# Designing a minibinder for a Streptomyces DsbA family protein

How does a small protein cover a greasy patch bordered by charges? This mostly helical site on a DsbA family protein from Streptomyces mixes phenylalanine, isoleucine and leucine with several acidic residues and a few basic ones. Burying nonpolar surface is generally favorable, but stripping water from nearby charges is costly unless they find partners.

Target sequence: MSDSSAAPVVLDVWCELQCTDCRTALSDLRALRARFGDRLEFRLRHFPLEKHKHAFAAAQAAEEALAQGRGWEYVEAVLTRVEELDREGEPFLVRVARELGLDAEEFDTALIDGRHILIVDADQAEGKAIGVSGTPTYVIGGERLDGGRSQEGLRERVEEITGRLLAG

Starting binder, 64 residues: QNLYNLYRQSKSKEEAIRAFEEYERLSEGKRRKKAAAIRKYLESTPDSEDPAVVKAEVVDILQQ

In silico complex, binder last:
Amino acid sequence: MSDSSAAPVVLDVWCELQCTDCRTALSDLRALRARFGDRLEFRLRHFPLEKHKHAFAAAQAAEEALAQGRGWEYVEAVLTRVEELDREGEPFLVRVARELGLDAEEFDTALIDGRHILIVDADQAEGKAIGVSGTPTYVIGGERLDGGRSQEGLRERVEEITGRLLAG
Amino acid sequence: QNLYNLYRQSKSKEEAIRAFEEYERLSEGKRRKKAAAIRKYLESTPDSEDPAVVKAEVVDILQQ
């Protein structure tokens, strides 16, 4: 049995904020967080899809929200309102930041200055290199789990792998 | 409209230049200045330039 002080299991969540399948996955992510707590760490990995006009900007916005300490709250808020992102783009991204109490002026500056471009580009390139072709895609324990085709059984598979890794 | 996204999604240099011209017309302040700088760079850059070099310069303009 693994020592409870051991490093957490990492779940890479390859995600895109204009993707309605990623919105659907939020309930599974909440369930995983509730079950495993700090023993399972979610790591946001950006995979903006070329067909979605605002996805790259939204990935940069999520990175700024992470830098300001409320990244996952931001991701959930944007995904829940994805139709507003689709219609409005960058003004919506800044408005959500303001609604969450983030520094909206710094947020807007980060988007104008392209502060997080290199992080998003690097994630997208790595995602392609490891075979990510849609979102959401989970990577855990060396296994890639594609959620874009079907999310049936996906949370259960993540739970199974997490449990095995925690047991050692 | 995010400026880097506008660059990324343009299908040609000419399309990018027109998109940045329109963006400049509809914007002000820092956004306008950066859009203008990117447009001028694209107008002055030969079509034979390495796409990786062009991308790096666009990013540099934005991050100034």
């Amino acid at each position: 049995m693994s020592d409870s002080s051991a490093a957490p299991v990492v779940l890479d969540v390859w995600c895109e904020l204009q993707c309605t399948d990623c919105r659907t996955a939020l309930s599974d992510l909440r369930a995983l967080r509730a079950r495993f707590g700090d023993r399972l760490e979610f790591r946001l990995r950006h995979f903006p899809l070329e067909k979605h006009k605002h996805a790259f900007a939204a990935a940069q916005a999520a990175e700024e929200a992470l830098a300001q300490g409320r990244g996952w709250e931001y991701v959930e808020a944007v995904l829940t309102r994805v139709e507003e992102l689709d219609r409005e783009g960058e003004p919506f991204l800044v408005r959500v930041a303001r609604e969450l109490g983030l520094d909206a002026e710094e947020f807007d500056t980060a988007l104008i200055d392209g502060r997080h471009i290199l992080i998003v580009d690097a994630d997208q390139a790595e995602g392609k290199a490891i075979g990510v072709s849609g979102t959401p895609t989970y990577v855990i324990g060396g296994e890639r789990l594609d959620g874009g085709r079907s999310q049936e059984g996906l949370r259960e598979r993540v739970e199974e792998i997490t449990g095995r890794l925690l047991a050692g | 409209q995010n400026l880097y996204n506008l660059y990324r999604q343009s299908k040609s240099k000419e399309e990018a230049i027109r998109a940045f011209e329109e963006y400049e017309r509809l914007s002000e302040g820092k956004r306008r200045k950066k859009a203008a700088a990117i447009r001028k760079y694209l107008e002055s850059t030969p079509d034979s330039e390495d796409p990786a070099v062009v991308k790096a310069e666009v990013v540099d303009i934005l991050q100034q």

Every structure and binding outcome here comes from prediction, and nothing has been measured.

At the start, the binder's opening loop and helix 1 lie by target Lys53, Phe56 and Ala57. Its helix 3 faces target Ile112 and Asp113, and its helix 4 reaches target Gly114 and Asp121. Each candidate is made from, and compared with, the best design so far. Only substitutions that improve the ranking are carried forward.

1. What happens with phenylalanine in place of Tyr4, in binder helix 1? The candidate ranks about the same. The ring still rests against target Phe56 and Ile117, but has no hydroxyl to hydrogen-bond with target Asp121. Elsewhere, binder Asn2 gains a hydrogen bond to target Glu90, and binder Lys30 and Lys34 lose their salt bridges to target Asp113. The hydroxyl appears dispensable.

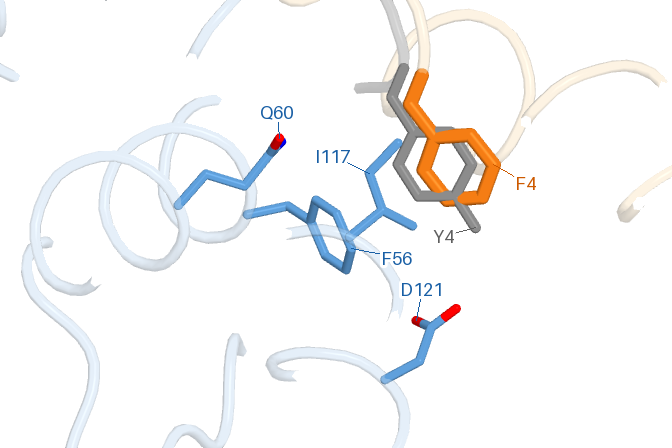
Phenylalanine in place of Tyr4, with the old side chain gray, the new one orange, and target Phe56, Gln60, Ile117 and Asp121 blue. Each close-up shows one of several predicted models, with close polar atoms joined by dashes; the discussion ignores those that don't recur across predictions.

2. How does arginine in place of Lys55, in binder helix 4, fare? It is predicted to be tolerated, without gain, so lysine stays. Both residues form a salt bridge with target Asp121, which suggests that either positive side chain serves.

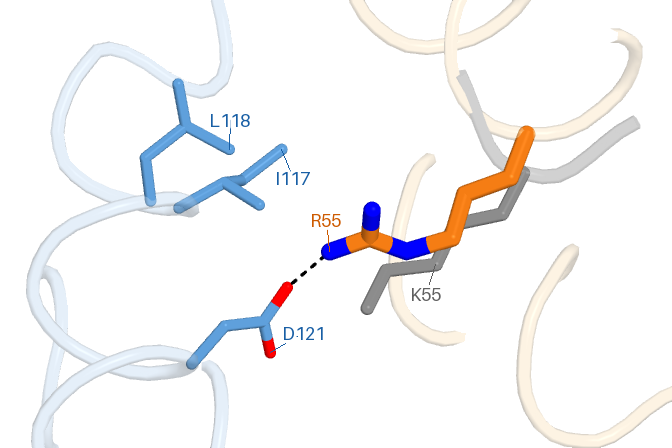
Arginine in place of Lys55, near target Ile117, Leu118 and Asp121.

3. What does glutamate in place of Leu62 do in the same helix? It is predicted to be very damaging. Leucine only brushes target Ile112, Asp113 and Ile117, yet the candidate cannot be placed on the target with confidence. A negative charge may be unwelcome between an aspartate and nonpolar side chains.

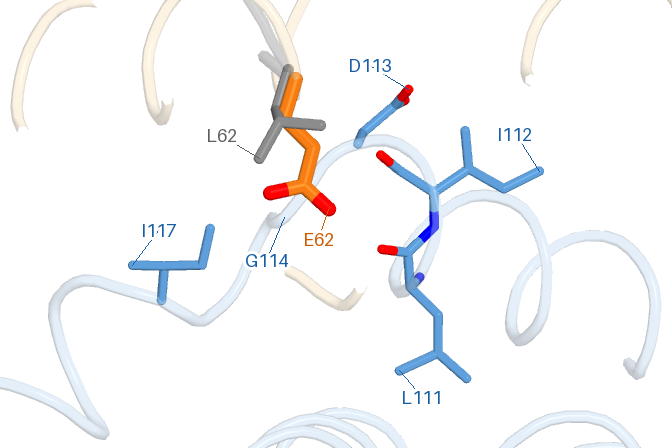
Glutamate in place of Leu62, laid onto the earlier design's pose, with target Leu111, Ile112, Asp113, Gly114 and Ile117.

4. What about serine in place of Asn2, in the binder's opening loop, with leucine in place of Lys34, in helix 3? The pair ranks worse. Asn2 sits against target Ala57 and hydrogen-bonds with target Gln60, Glu90 and Leu111, while Lys34 lies along target Ile112 and pairs with Asp113. Serine has less reach and leucine no charge, but no reliable complex emerges, and the effects cannot be separated.

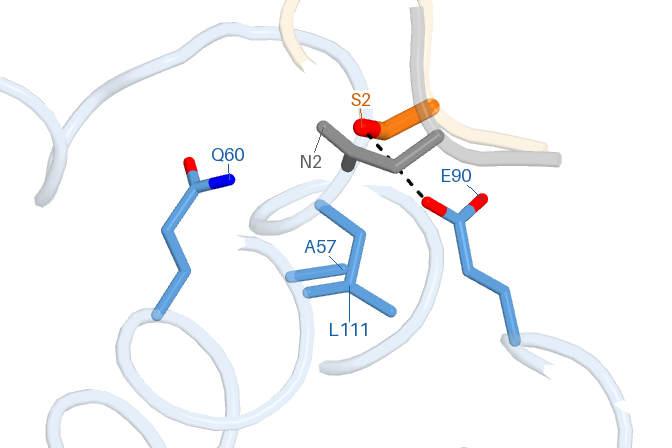
Serine in place of Asn2, near target Ala57, Gln60, Glu90 and Leu111.

5. And histidine in place of binder Lys34, on its own? This candidate is far less likely to bind, by the model, and its position on the target is uncertain. Histidine is shorter and mostly neutral, so it probably cannot reproduce lysine's salt bridge to target Asp113.

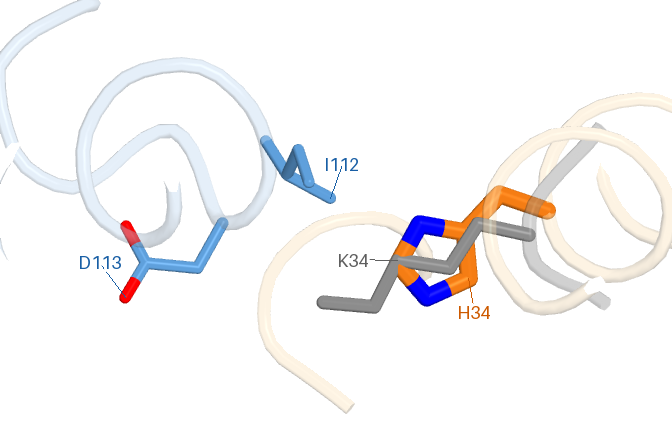
Histidine in place of Lys34, beside target Ile112 and Asp113.

6. What follows from arginine in place of Lys30, in binder helix 3, with isoleucine in place of Val59, in helix 4? The candidate is predicted to bind better, and both substitutions are kept. Arginine retains the salt bridge to target Asp113 but gives up lysine's packing against Ile112. Where valine only grazes target Ile117, the larger isoleucine meets both Ile117 and Leu118. Binder Asn2 loses its hydrogen bond to target Gln60. Fuller nonpolar packing is a plausible explanation, though neither substitution is tested alone.

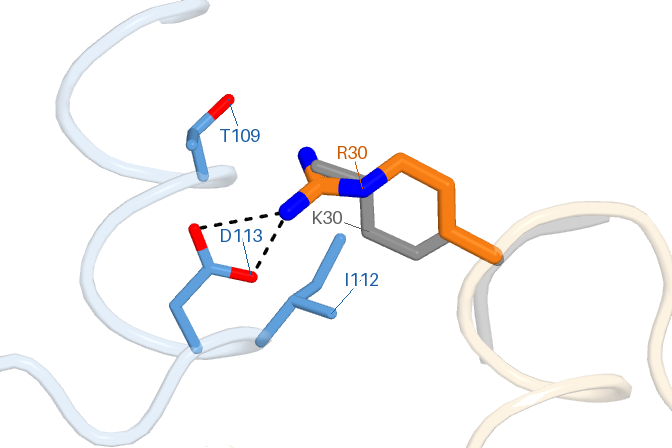
Arginine in place of Lys30, with target Thr109, Ile112 and Asp113.

7. How does asparagine in place of Gln63, in binder helix 4, compare? The ranking hardly moves, and glutamine stays. Glutamine hydrogen-bonds to the backbone of target Gly114. The shorter amide does too, and adds bonds to the backbone of target Asp113, while binder Arg30 settles against target Ile112. Extra contacts need not mean a better prediction.

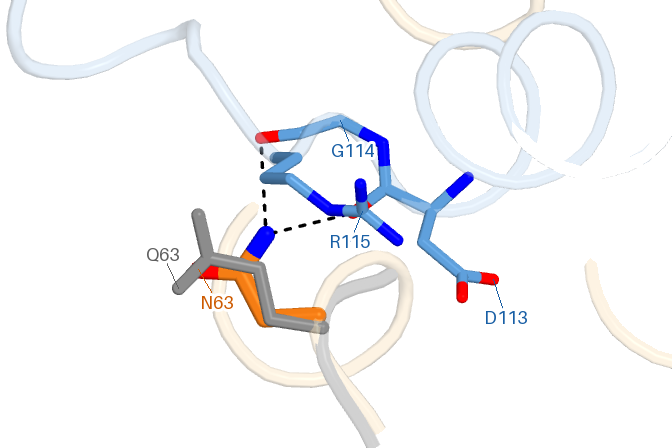
Asparagine in place of Gln63, near target Asp113, Gly114 and Arg115.

8. What about tyrosine in place of binder Gln63? It is predicted to bind worse. The hydrogen bond to target Gly114 disappears, and a backbone-to-backbone bond with target Asp113 forms instead. Since both amides reach Gly114, this target loop may suit an amide better than a bulky ring.

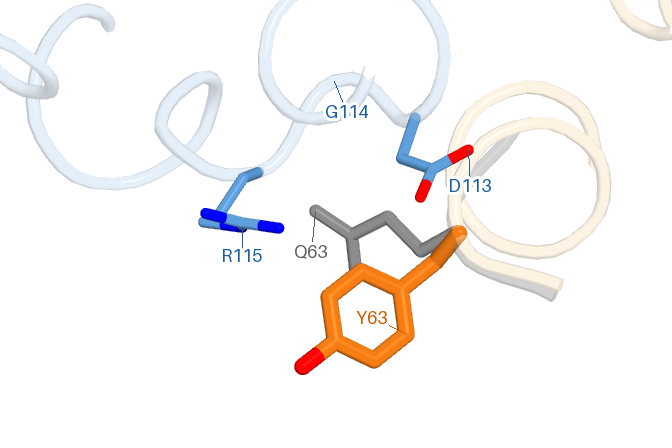
Tyrosine in place of Gln63, near target Asp113, Gly114 and Arg115.

9. What does methionine in place of binder Tyr4 do? It ranks better and is carried forward. The flexible side chain keeps contact with target Phe56 and Ile117, without the hydrogen bond to Asp121. Binder Gln1, Asn2 and Asn5 gain contacts with target Lys53, Gln60 and Phe56, respectively, while binder Asn2, Arg8 and Gln9 each lose a polar link, to target Glu90, Glu50 and Lys53. The benefit may come from this wider resettling.

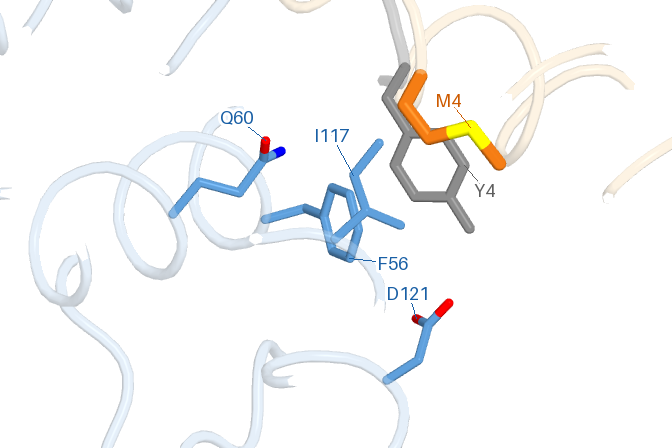
Methionine in place of Tyr4, with target Phe56, Gln60, Ile117 and Asp121.

10. How does methionine in place of Gln1, at the binder's tip, fare? It ranks far worse. Glutamine leans on target Lys53, whereas methionine only skims Lys53 and Glu90. Binder Asn2 loses side-chain hydrogen bonds to target Gln60 and Glu90, and binder Asn5 leaves target Phe56. Contacts gained by binder Gln9 and the Asn2 backbone apparently do not compensate. A nonpolar side chain may be ill suited to this charged edge.

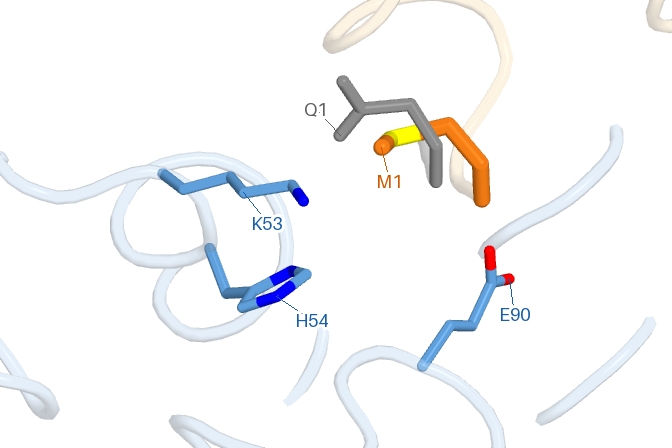
Methionine in place of Gln1, near target Lys53, His54 and Glu90.

11. What happens with glutamine in place of binder Asn2? The candidate is less likely to bind, by the model. The longer amide keeps contacts with target Ala57, Gln60 and Leu111, but the bond to target Glu90 now comes from the binder's backbone, and binder Gln1 loses touch with target Lys53. The extra length may shift the loop.

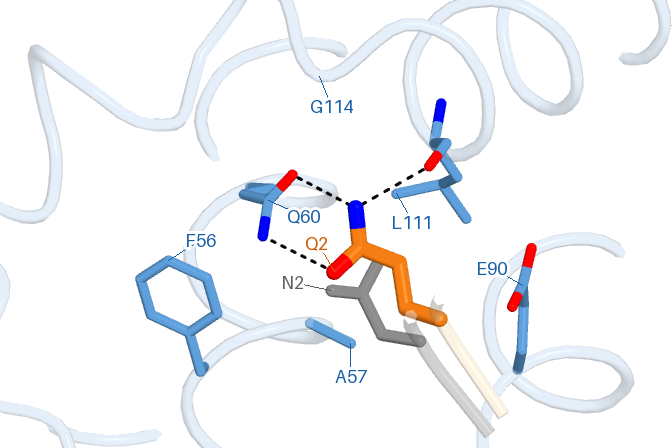
Glutamine in place of Asn2, with target residues including Ala57, Gln60, Glu90 and Leu111.

12. What about aspartate in place of Asn5, in binder helix 1? The substitution is predicted to be advantageous and is kept. Asparagine hydrogen-bonds to the backbone of target Lys53 and rests on Phe56, whereas aspartate makes only glancing contact. Binder Asn2, Gln9 and Arg30 pick up polar links to target Glu90, Lys53 and Asp113, while binder Gln1, Asn2 and Met4 lose contacts with target Lys53, Gln60 and Phe56. Attraction to Lys53 might help, but the contacts do not clearly explain the gain.

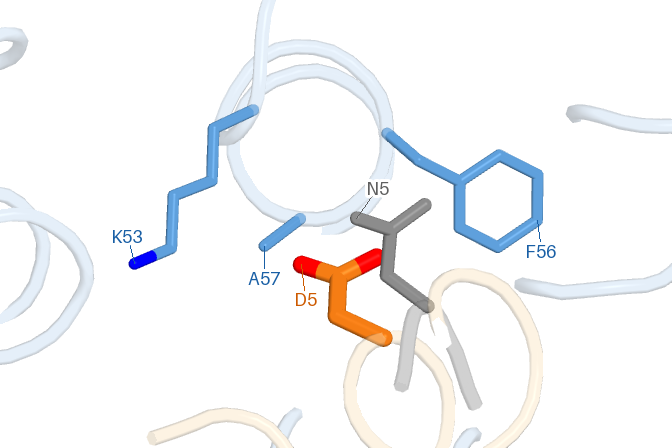
Aspartate in place of Asn5, beside target Lys53, Phe56 and Ala57.

13. How does histidine in place of binder Arg30 compare? It is predicted to bind far worse. Histidine lies against target Ile112 but lacks arginine's salt bridge to Asp113, and binder Lys34 loses its bridge to that aspartate too. Positive charge seems important here, although candidate 1 keeps its charges and loses both bridges without penalty.

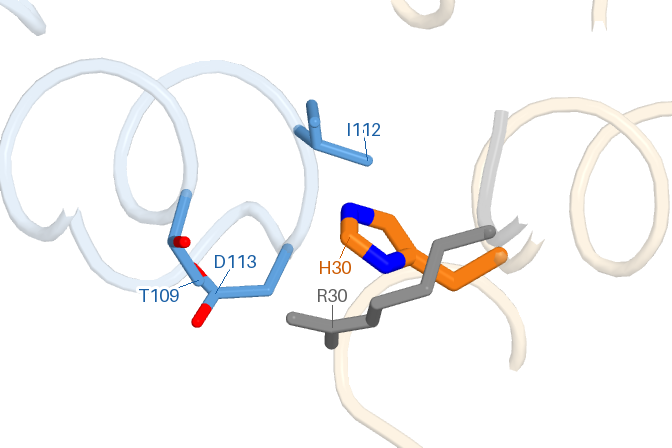
Histidine in place of Arg30, with target Thr109, Ile112 and Asp113.

14. What does glutamine in place of Asn2 do now that the binder carries Asp5? It ranks worse. Glutamine preserves the contacts with target Ala57, Glu90 and Leu111 and adds a hydrogen bond to Gln60, while binder Met4 regains target Phe56. These contacts do not account for the decline, but asparagine is preferred in both backgrounds.

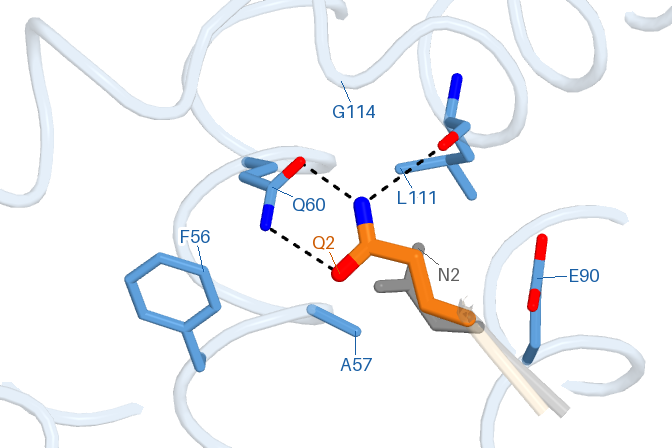
Glutamine in place of Asn2, near target Phe56, Ala57, Gln60, Glu90, Leu111 and Gly114.

15. What follows from glutamate in place of binder Asp5, with tryptophan in place of binder Lys34? Together they are predicted to be highly damaging, and no dependable bound arrangement appears. Asp5 has little direct contact, whereas Lys34 pairs with target Asp113. Trading that charge for a large ring is a likely cause, given candidate 5, but glutamate may contribute.

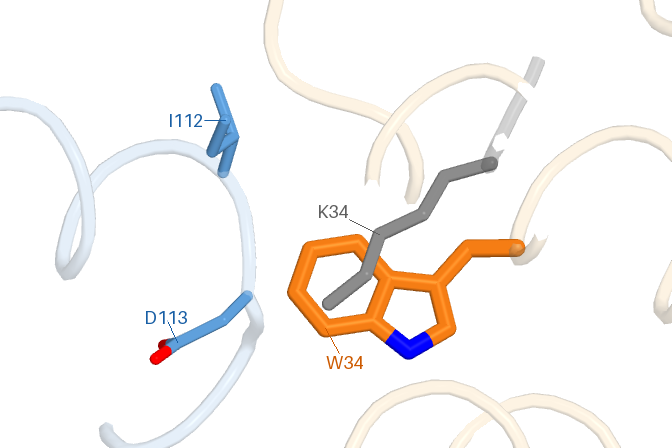
Tryptophan in place of Lys34, beside target Ile112 and Asp113.

16. And lysine in place of binder Asn2, with glutamate in place of Gln9, in binder helix 1? The candidate is much less likely to bind, by the model, which cannot settle on a placement. Asn2 and Gln9 hydrogen-bond to the target backbone at Leu111 and Lys53. Lysine may be too long, and a charged glutamate side chain cannot donate a hydrogen bond, so either could be responsible.

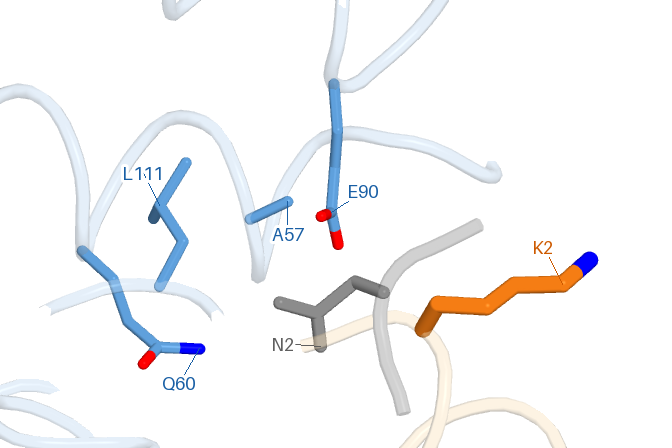
Lysine in place of Asn2, with target Ala57, Gln60, Glu90 and Leu111.

17. What happens with tyrosine in place of binder Met4, restoring the starting residue? The candidate ranks better and becomes the best design so far. Methionine here packs only against target Ile117, whereas tyrosine also covers Phe56, without its earlier bond to Asp121. Binder Leu62 also comes to rest on target Asp113. The reversal of candidate 9 suggests that the preference at binder position 4 depends on its neighbor, now aspartate.

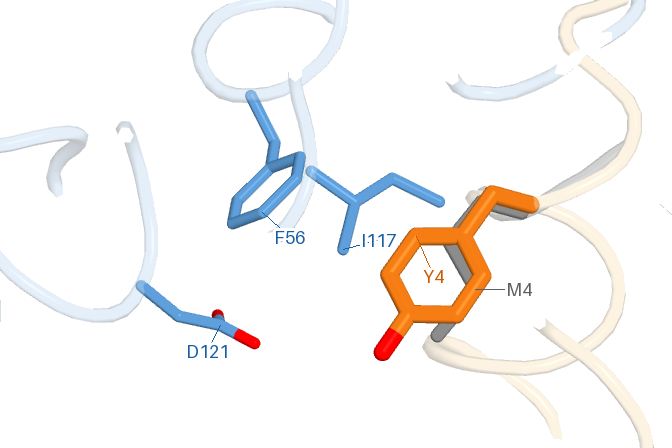
Tyrosine in place of Met4, near target Phe56, Ile117 and Asp121.

18. How does glutamine in place of Leu3, in binder helix 1, fare? It is predicted to bind worse. Leucine lightly touches target Ile112, and glutamine makes no lasting contact. Binder Arg30 trades its bridge to target Asp113 for a hydrogen bond to Thr109, binder Leu62 leaves target Asp113, and binder Lys34 meets target Ile112. Leucine may help position the binder's helices.

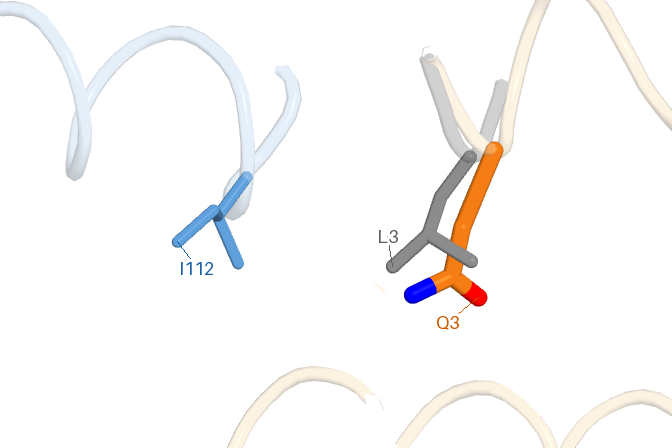
Glutamine in place of Leu3, beside target Ile112.

19. What does arginine in place of binder Gln9 do? Predicted binding is essentially unchanged, so glutamine stays. The hydrogen bond moves from the backbone of target Lys53 to that of Glu50, and arginine lies alongside Lys53. This looks like an even exchange.

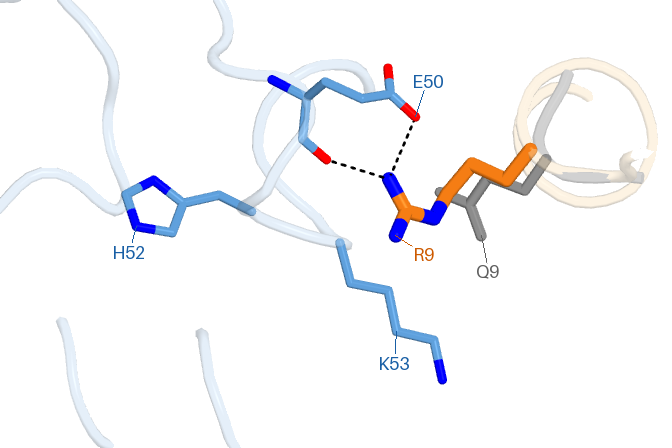
Arginine in place of Gln9, with target Glu50, His52 and Lys53.

The overall best is candidate 17, which ranks far better than the start and has a confidently predicted interface. It carries aspartate in place of Asn5, arginine in place of Lys30 and isoleucine in place of Val59.

Final sequence: QNLYDLYRQSKSKEEAIRAFEEYERLSEGRRRKKAAAIRKYLESTPDSEDPAVVKAEVIDILQQ

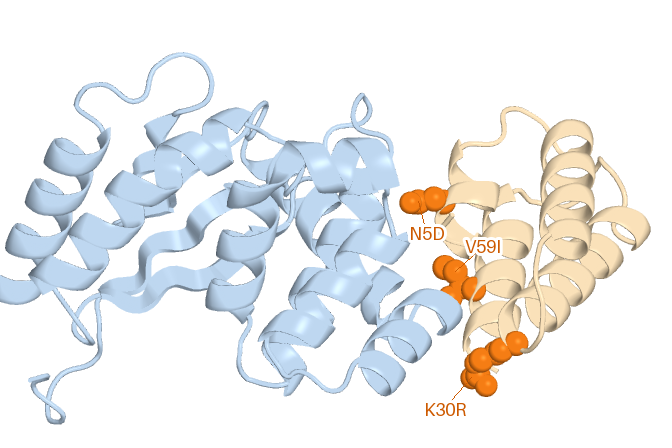
The final complex, with the target pale blue, the binder pale orange, and side chains that differ from the start as orange spheres.

The predictions favor a binder that covers the nonpolar patch and meets the surrounding acids with positive charge. Binder Tyr4 covers target Phe56 and Ile117, helped by binder Arg8 and Ile59. Binder Arg30 and Lys34 pair with target Asp113, and binder Arg31, never varied, bridges target Glu90 and Asp108 while resting on Ile112. Lysine or arginine at binder position 55 serves target Asp121.

Along the target backbone, the predictions favor asparagine at binder position 2, glutamine or arginine at 9, and an amide at 63. They also favor binder Gln1, Leu3, Asp5 and Leu62 despite their modest contacts, with tyrosine preferred at position 4 once Asp5 is present. The changes to avoid in the binder are loss of positive charge at 30 or 34, glutamate at 62, tyrosine at 63, methionine at 1, and glutamine at 2 or 3.